This site on the target, a Nudix hydrolase domain-containing protein from Paenibacillus, posed a problem of mixed chemistry. Much of it lay in loops, where acidic and basic side chains sat among hydroxyl groups, aromatic rings and small nonpolar patches. A binder had to cover this surface while compensating polar groups for the water they lost.

Target sequence: MIVTLHESGWPEPGMGLKYVVIVMKQGEDWILVRHRERSTWEFAGGHIEAGESPDEAAARELYEETGVEAYKLYPLGVYSVRSEEVPASYGMLYFAAVDKFGPLPPYEMEEIRRFREIPEAVTYPGIYPTLIARVTEYTKQLS

The binder was a nanobody of 113 residues, numbered here sequentially along the chain, as is the target.

Starting nanobody: EVQLVESGGGVVQPGGSLRLSCVASRIIDGLDDIAWYRQTPGNQRDWLATIDRWGDTDYADSVKGRFTVSRDNAKNTVYLQMNSLRPEDTALYYCRDLVRDYWGQGTLVTVSS

Predicted complex (target, then binder):
Amino acid sequence: MIVTLHESGWPEPGMGLKYVVIVMKQGEDWILVRHRERSTWEFAGGHIEAGESPDEAAARELYEETGVEAYKLYPLGVYSVRSEEVPASYGMLYFAAVDKFGPLPPYEMEEIRRFREIPEAVTYPGIYPTLIARVTEYTKQLS
Amino acid sequence: EVQLVESGGGVVQPGGSLRLSCVASRIIDGLDDIAWYRQTPGNQRDWLATIDRWGDTDYADSVKGRFTVSRDNAKNTVYLQMNSLRPEDTALYYCRDLVRDYWGQGTLVTVSS
Repeated sequence: MIVTLHESGWPEPGMGLKYVVIVMKQGEDWILVRHRERSTWEFAGGHIEAGESPDEAAARELYEETGVEAYKLYPLGVYSVRSEEVPASYGMLYFAAVDKFGPLPPYEMEEIRRFREIPEAVTYPGIYPTLIARVTEYTKQLS
Repeated sequence: EVQLVESGGGVVQPGGSLRLSCVASRIIDGLDDIAWYRQTPGNQRDWLATIDRWGDTDYADSVKGRFTVSRDNAKNTVYLQMNSLRPEDTALYYCRDLVRDYWGQGTLVTVSS
């Protein structure tokens, strides 16, 4: 599995972005969620729906999966995931600085939790290190 | 121990159909993004199709229109429906979890008269 960060447009214009991933932090803590059907932790995110911009998808997924009420959202760029002859899939990476949560909405997520350090049991262990490194670099520049 | 188990392989005549199944053995978290591959002796595995956790599909040109991948999350199963089979489809067929990098042991499909 190869994960690549891209700063410009798509390699193939007809193969648009499929999903968004939002790495959330509140202060120094990482915010992850756990799907009711899983035992692993993941960043908020999901599929971009027809007629939806990546920014709209990110805002929708953040609310649906975390109940966040106040935050600042920063697009960090396109990333691709490639596995051995499988065509690359493309997502948009966001960072969200959370100010306030509301109640967790009654959708797919069972739990939201703060972590000082990223937990070992994550849903996408082959993807997250690259995304976390990008967010870490970005947040250092904000300070 | 986590493993993927393919089933549904067999011998079929040209023009026939088979449906392969991929199920996760002893996994409580279910299947994630699943890809189907096939391999003939002496060759690398060829990618055929992918279905992601949301049900979106993609296909290699060699099988597009003849093969269909689908999933049944209630049964924790991904299927590969193979129609209009040809002798060159004879291979060992594998499923792979792309997120956790698990492979099945494969199921043999033989297309012969």

All structures and binding outcomes described here were computed, and none came from an assay.

In the starting model, the nanobody's CDR1 loop lay against target R38 and S39, while CDR2 reached target E42, H47 and Y124. The framework and CDR3 met the target loop running from E84 to P87. Each mutant was compared with its parent, the best design up to that point.

## Mutant 1: R96T

R96T left predicted binding essentially unchanged. In CDR3, R96 had formed a salt bridge with target E84, whereas the short, neutral threonine made no lasting contact. The bridge therefore seemed to contribute little, perhaps because an exposed ion pair barely repays the cost of displacing water. The starting design remained the parent.

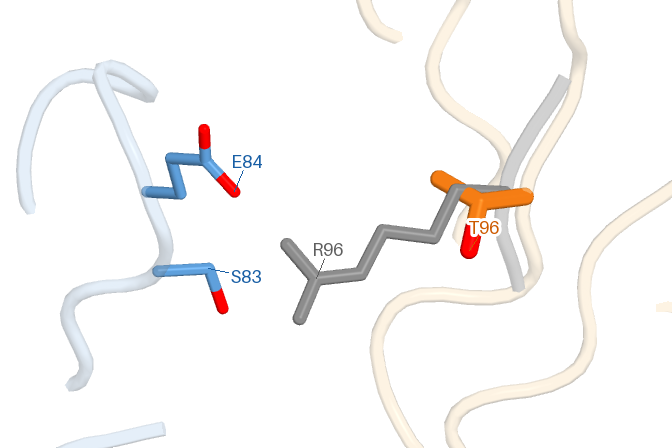
R96T beside target S83 and E84, with the old side chain gray, the new one orange and target residues blue. Only one of the repeated predictions is pictured each time, with dashes for its possible hydrogen bonds; a bond that most other predictions lack is treated as absent in the text.

## Mutant 2: I28L

Predicted binding was stronger with I28L. The CDR1 isoleucine had no persistent contact with the target, and leucine only grazed target E37 and S39. Leucine branches one carbon farther from the backbone, which may have helped the loop settle, although such light contacts explained little by themselves. This mutant became the parent.

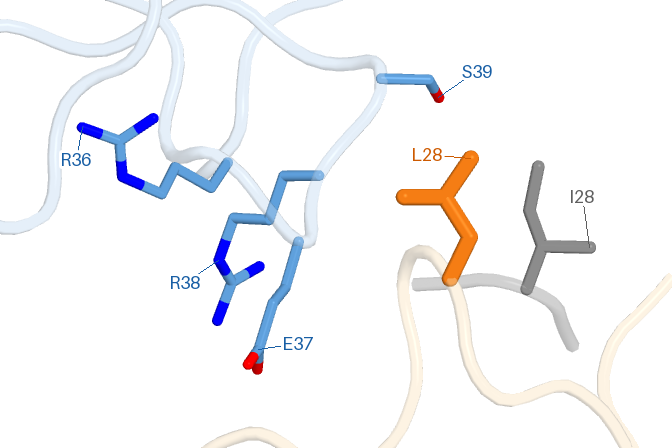
I28L with target R36, E37, R38 and S39.

## Mutant 3: D29E

D29E was disfavored by the calculation. D29, in CDR1, had packed against target R38 and S39, hydrogen-bonded to both the side chain and backbone of S39, and made a backbone-to-backbone hydrogen bond with target E37. The mutant gave no reliable pose to inspect. Since glutamate preserves the charge, its extra methylene was the likely problem, and aspartate was kept.

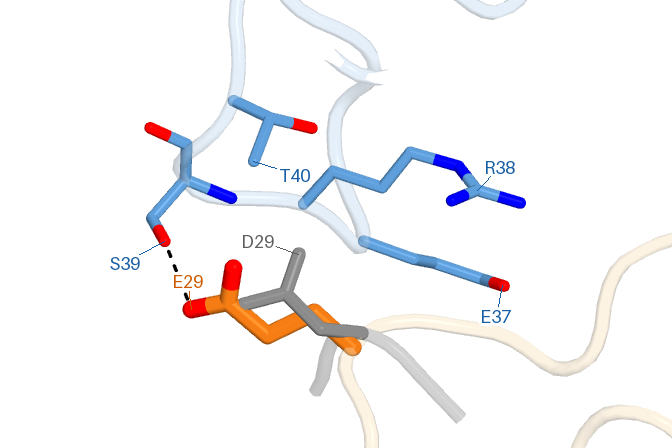
D29E alongside the target stretch from E37 to T40.

## Mutant 4: R100K

R100K made no appreciable difference to predicted binding. R100, in CDR3, sat near the like charge of target R38, and lysine did the same. Exchanging one cation for another presumably preserved any repulsion, so this mutant did not test whether removing the charge would help. The parent stayed as it was.

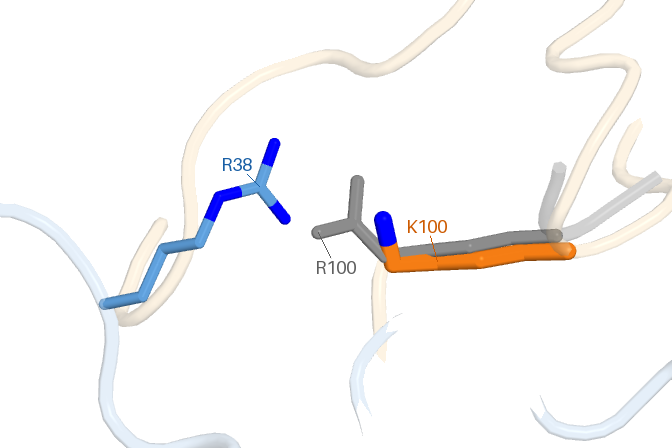
R100K near target R38.

## Mutant 5: R53Q

R53Q was a much poorer predicted binder and was discarded. R53, in CDR2, had formed a salt bridge with target E42 and had both hydrogen-bonded to and packed against target Y124. The mutant could not be placed with confidence. Glutamine lacks arginine's charge and reach, and those interactions apparently outweighed any repulsion between R53 and nearby target R38.

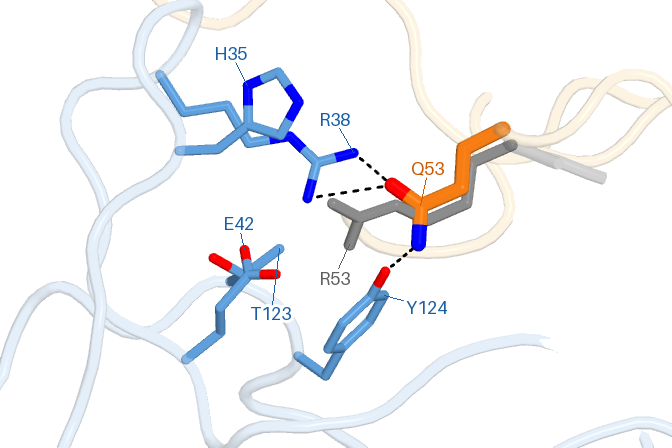
R53Q among target H35, R38, E42, T123 and Y124.

## Mutant 6: R96Y

The calculation disfavored R96Y, and arginine stayed. In this parent, R96 only brushed target E84, and the tyrosine mutant yielded no dependable pose. Because threonine had been tolerated, loss of charge was an unlikely cause. A bulky, rigid ring may simply have been hard to accommodate at this CDR3 position.

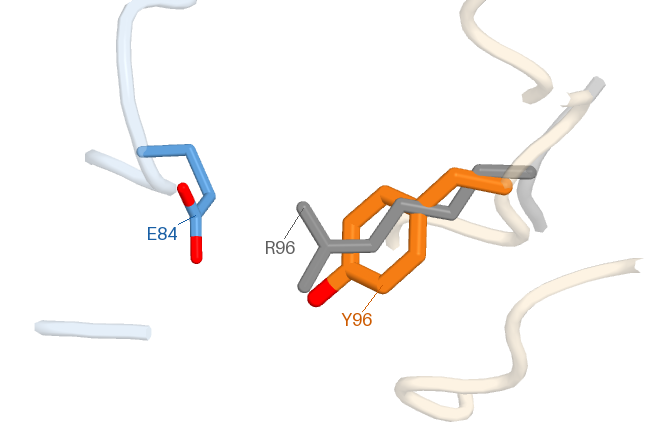
R96Y next to target E84.

## Mutant 7: D56N

With D56N, predicted binding was far weaker. D56, in CDR2, had packed against target K18 and H47 and hydrogen-bonded to H47, but the mutant's binding mode was uncertain. Asparagine is nearly the same size as aspartate, which pointed to the carboxylate itself, as a charged hydrogen-bond acceptor beside histidine and lysine. The mutation was dropped.

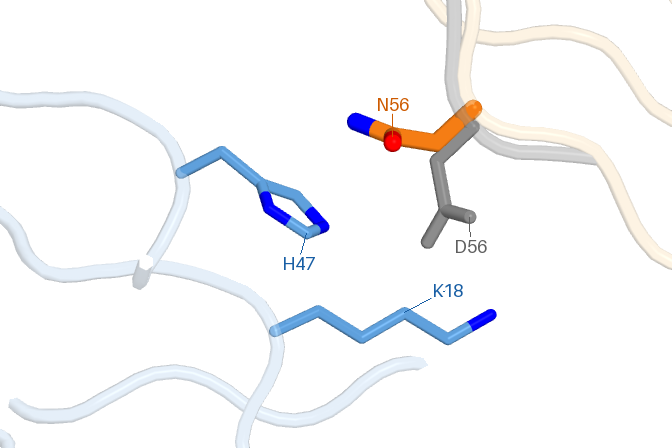
D56N with target K18 and H47.

## Mutant 8: T50V

T50V was predicted to stabilize the complex. The CDR2 threonine had scarcely reached target V86, whereas valine packed against it. Replacing a hydroxyl with a methyl keeps the shape and probably suited this nonpolar neighbor better. Elsewhere, binder D58 gained packing on target P87, while framework Y37 lost its hydrogen bond to the backbone of target E84. The new parent carried I28L+T50V.

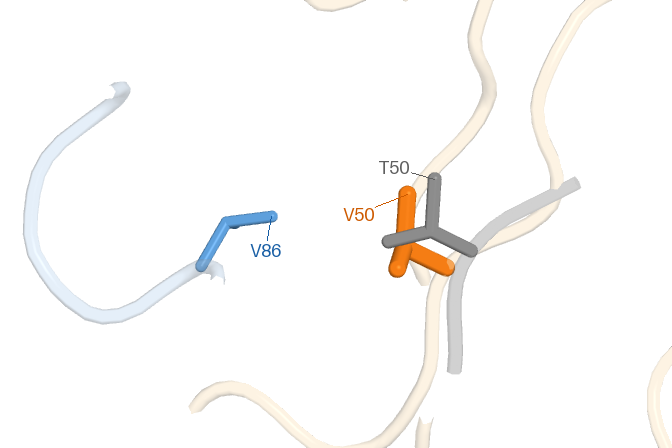
T50V facing target V86.

## Mutant 9: D29E

Tried on the new parent, D29E again gave weaker predicted binding. Glutamate retained a hydrogen bond to target S39, but lost aspartate's packing and its bonds to the backbone of target E37 and S39. Binder L28, which in this parent packed on target E37 and R38, lost those contacts too. The longer side chain seemed to displace its neighbor along with itself, and D29 was retained.

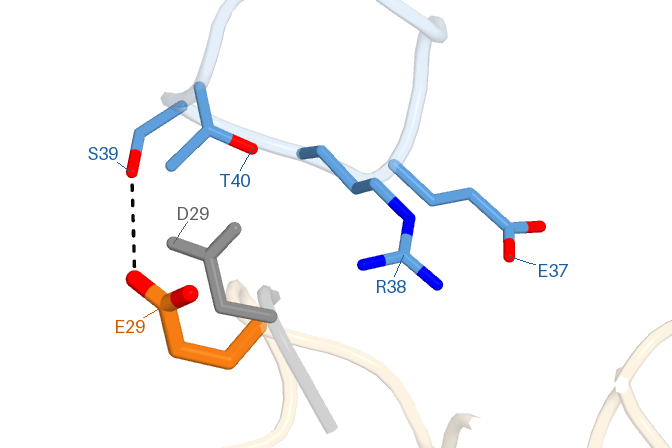
D29E in the T50V background, with target E37, R38, S39 and T40.

## Mutant 10: V50P

V50P was predicted to destabilize the complex greatly, so valine remained. Proline still packed on target V86, and the changes appeared in CDR1. L28 lost its packing on target E37 and R38, and D29 lost its backbone bond to E37, although L31 gained a backbone hydrogen bond to target R38. Proline restricts the backbone and lacks an amide hydrogen, so it may have distorted the nanobody enough to shift distant contacts.

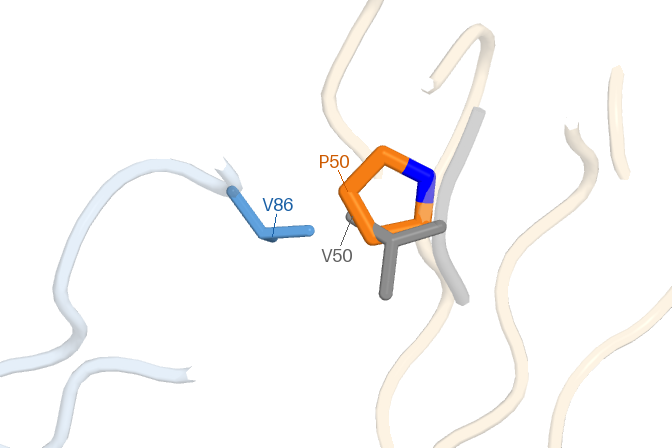
V50P against target V86.

## Mutant 11: L28F

L28F made a poorer predicted binder and was set aside. Leucine had packed on target E37 and R38, while phenylalanine held no consistent contact. Extra nonpolar surface helps only when it fits, and the flat ring probably could not occupy leucine's place.

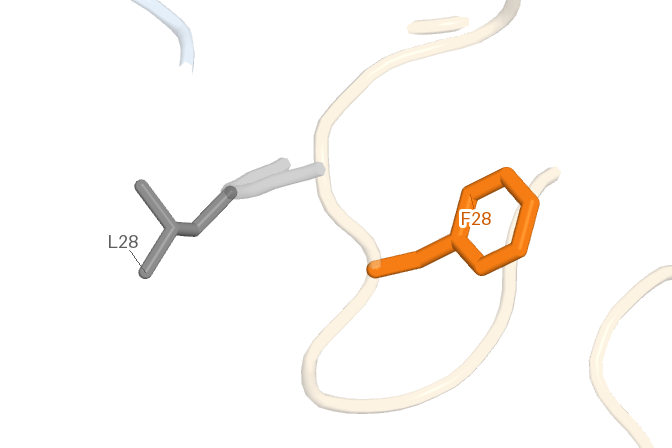
L28F, with the old binder laid onto the new pose and no target residue close enough to draw.

## Mutant 12: D56R

The calculation strongly disfavored D56R. Aspartate had hydrogen-bonded to and packed on target H47, and no trustworthy pose emerged for arginine. A long cation could not replace the acceptor and may have been repelled by target K18, an inference consistent with the asparagine result. The parent was unchanged.

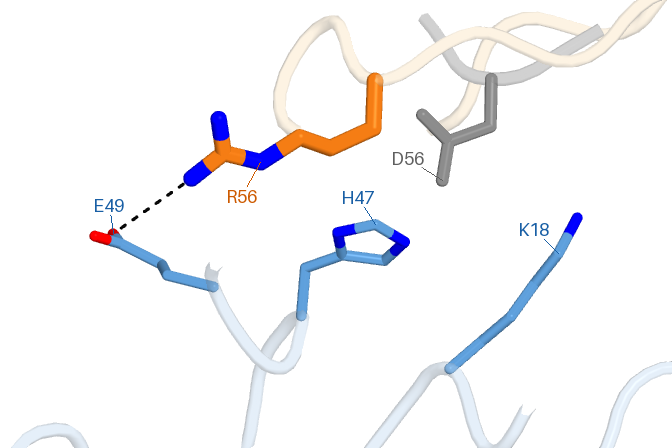
D56R near target K18, H47 and E49.

## Mutant 13: L28R

Predicted binding weakened with L28R, which was not kept. Arginine made only glancing contact with target E37, with no salt bridge, and gave up leucine's packing on E37 and R38. Binder D29 also lost its backbone bond to E37 and its packing on target S39. A new backbone hydrogen bond from framework W47 to target E85 evidently did not compensate. Position 28 seemed to depend on shape more than on a nearby opposite charge.

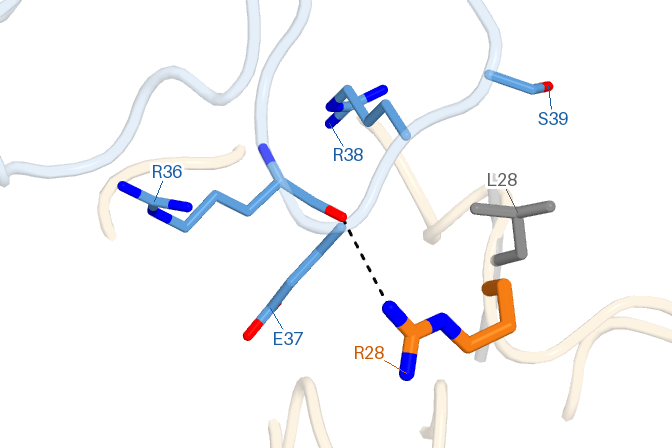
L28R beside the target segment from R36 to S39.

## Mutant 14: D56Y

D56Y was a poorer predicted binder than the parent. Tyrosine kept the packing on target H47 but lost the hydrogen bond. Framework Y37 and W47 gained hydrogen bonds with target E84 and E85, respectively, while L28 lost its packing and D29 its backbone bond to target E37. Ring packing might explain why the penalty was smaller than for asparagine or arginine, but aspartate was still preferred and stayed.

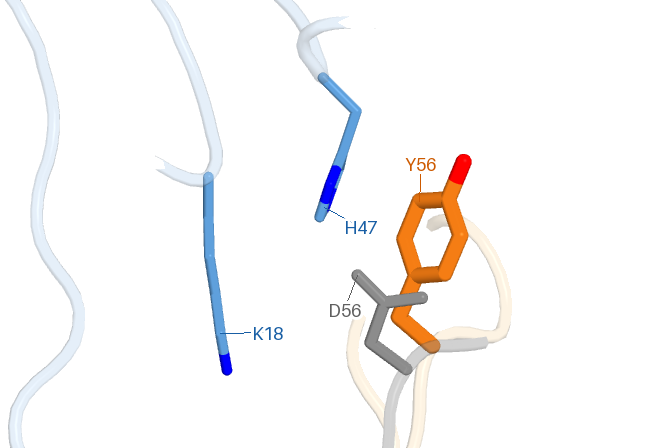
D56Y with target K18 and H47.

## Mutant 15: D33T

D33T was favored by the calculation and carried forward. Neither aspartate nor threonine at this CDR1 position contacted the target steadily. Neighboring D32 gained packing on target Y124, while binder R53 lost its own packing on that ring. The benefit was probably indirect, perhaps from removing a charge beside D32 or reshaping the loop, but the contacts did not settle the cause.

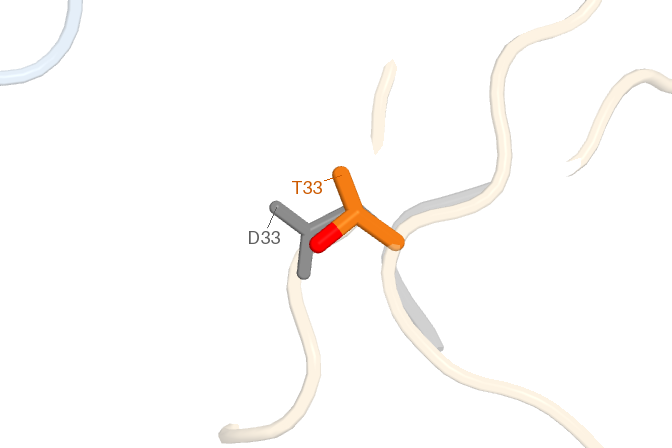
D33T, with no target residue near enough to be drawn.

## The resulting design

The best design carried I28L+D33T+T50V. Its predicted binding was far stronger than that of the starting nanobody, though the modelled interface was only moderately confident.

Final nanobody: EVQLVESGGGVVQPGGSLRLSCVASRILDGLDTIAWYRQTPGNQRDWLAVIDRWGDTDYADSVKGRFTVSRDNAKNTVYLQMNSLRPEDTALYYCRDLVRDYWGQGTLVTVSS

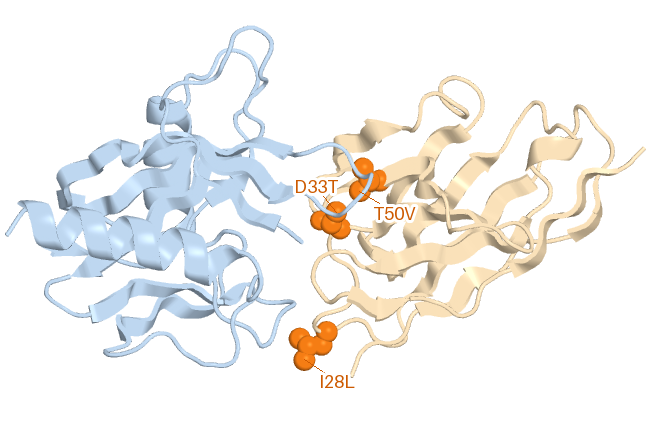
The whole final complex, with the target pale blue, the binder pale orange and side chains that differ from the start as orange spheres.

## What the target wanted

The predictions favored closely matched polar side chains at three binder positions: a short aspartate at 29 against target S39, arginine at 53 reaching target E42 and Y124, and aspartate at 56 against target H47. They also favored modest aliphatic side chains, with leucine at 28 on target E37 and R38 and valine at 50 on target V86. Threonine was preferred to aspartate at 33.

Other modelled contacts went untested by mutation. Binder D32 formed a salt bridge with target R38, W47 covered target E85 to P87, W54 lay on target G46 and H47, and L98 and V99 packed on target V86 and Y124, respectively. Position 96 tolerated threonine, and position 100 tolerated lysine.

The calculations argued against lengthening D29, removing the charge at 53 or 56, placing proline at 50 or arginine at 28, and putting an aromatic ring at 28 or 96.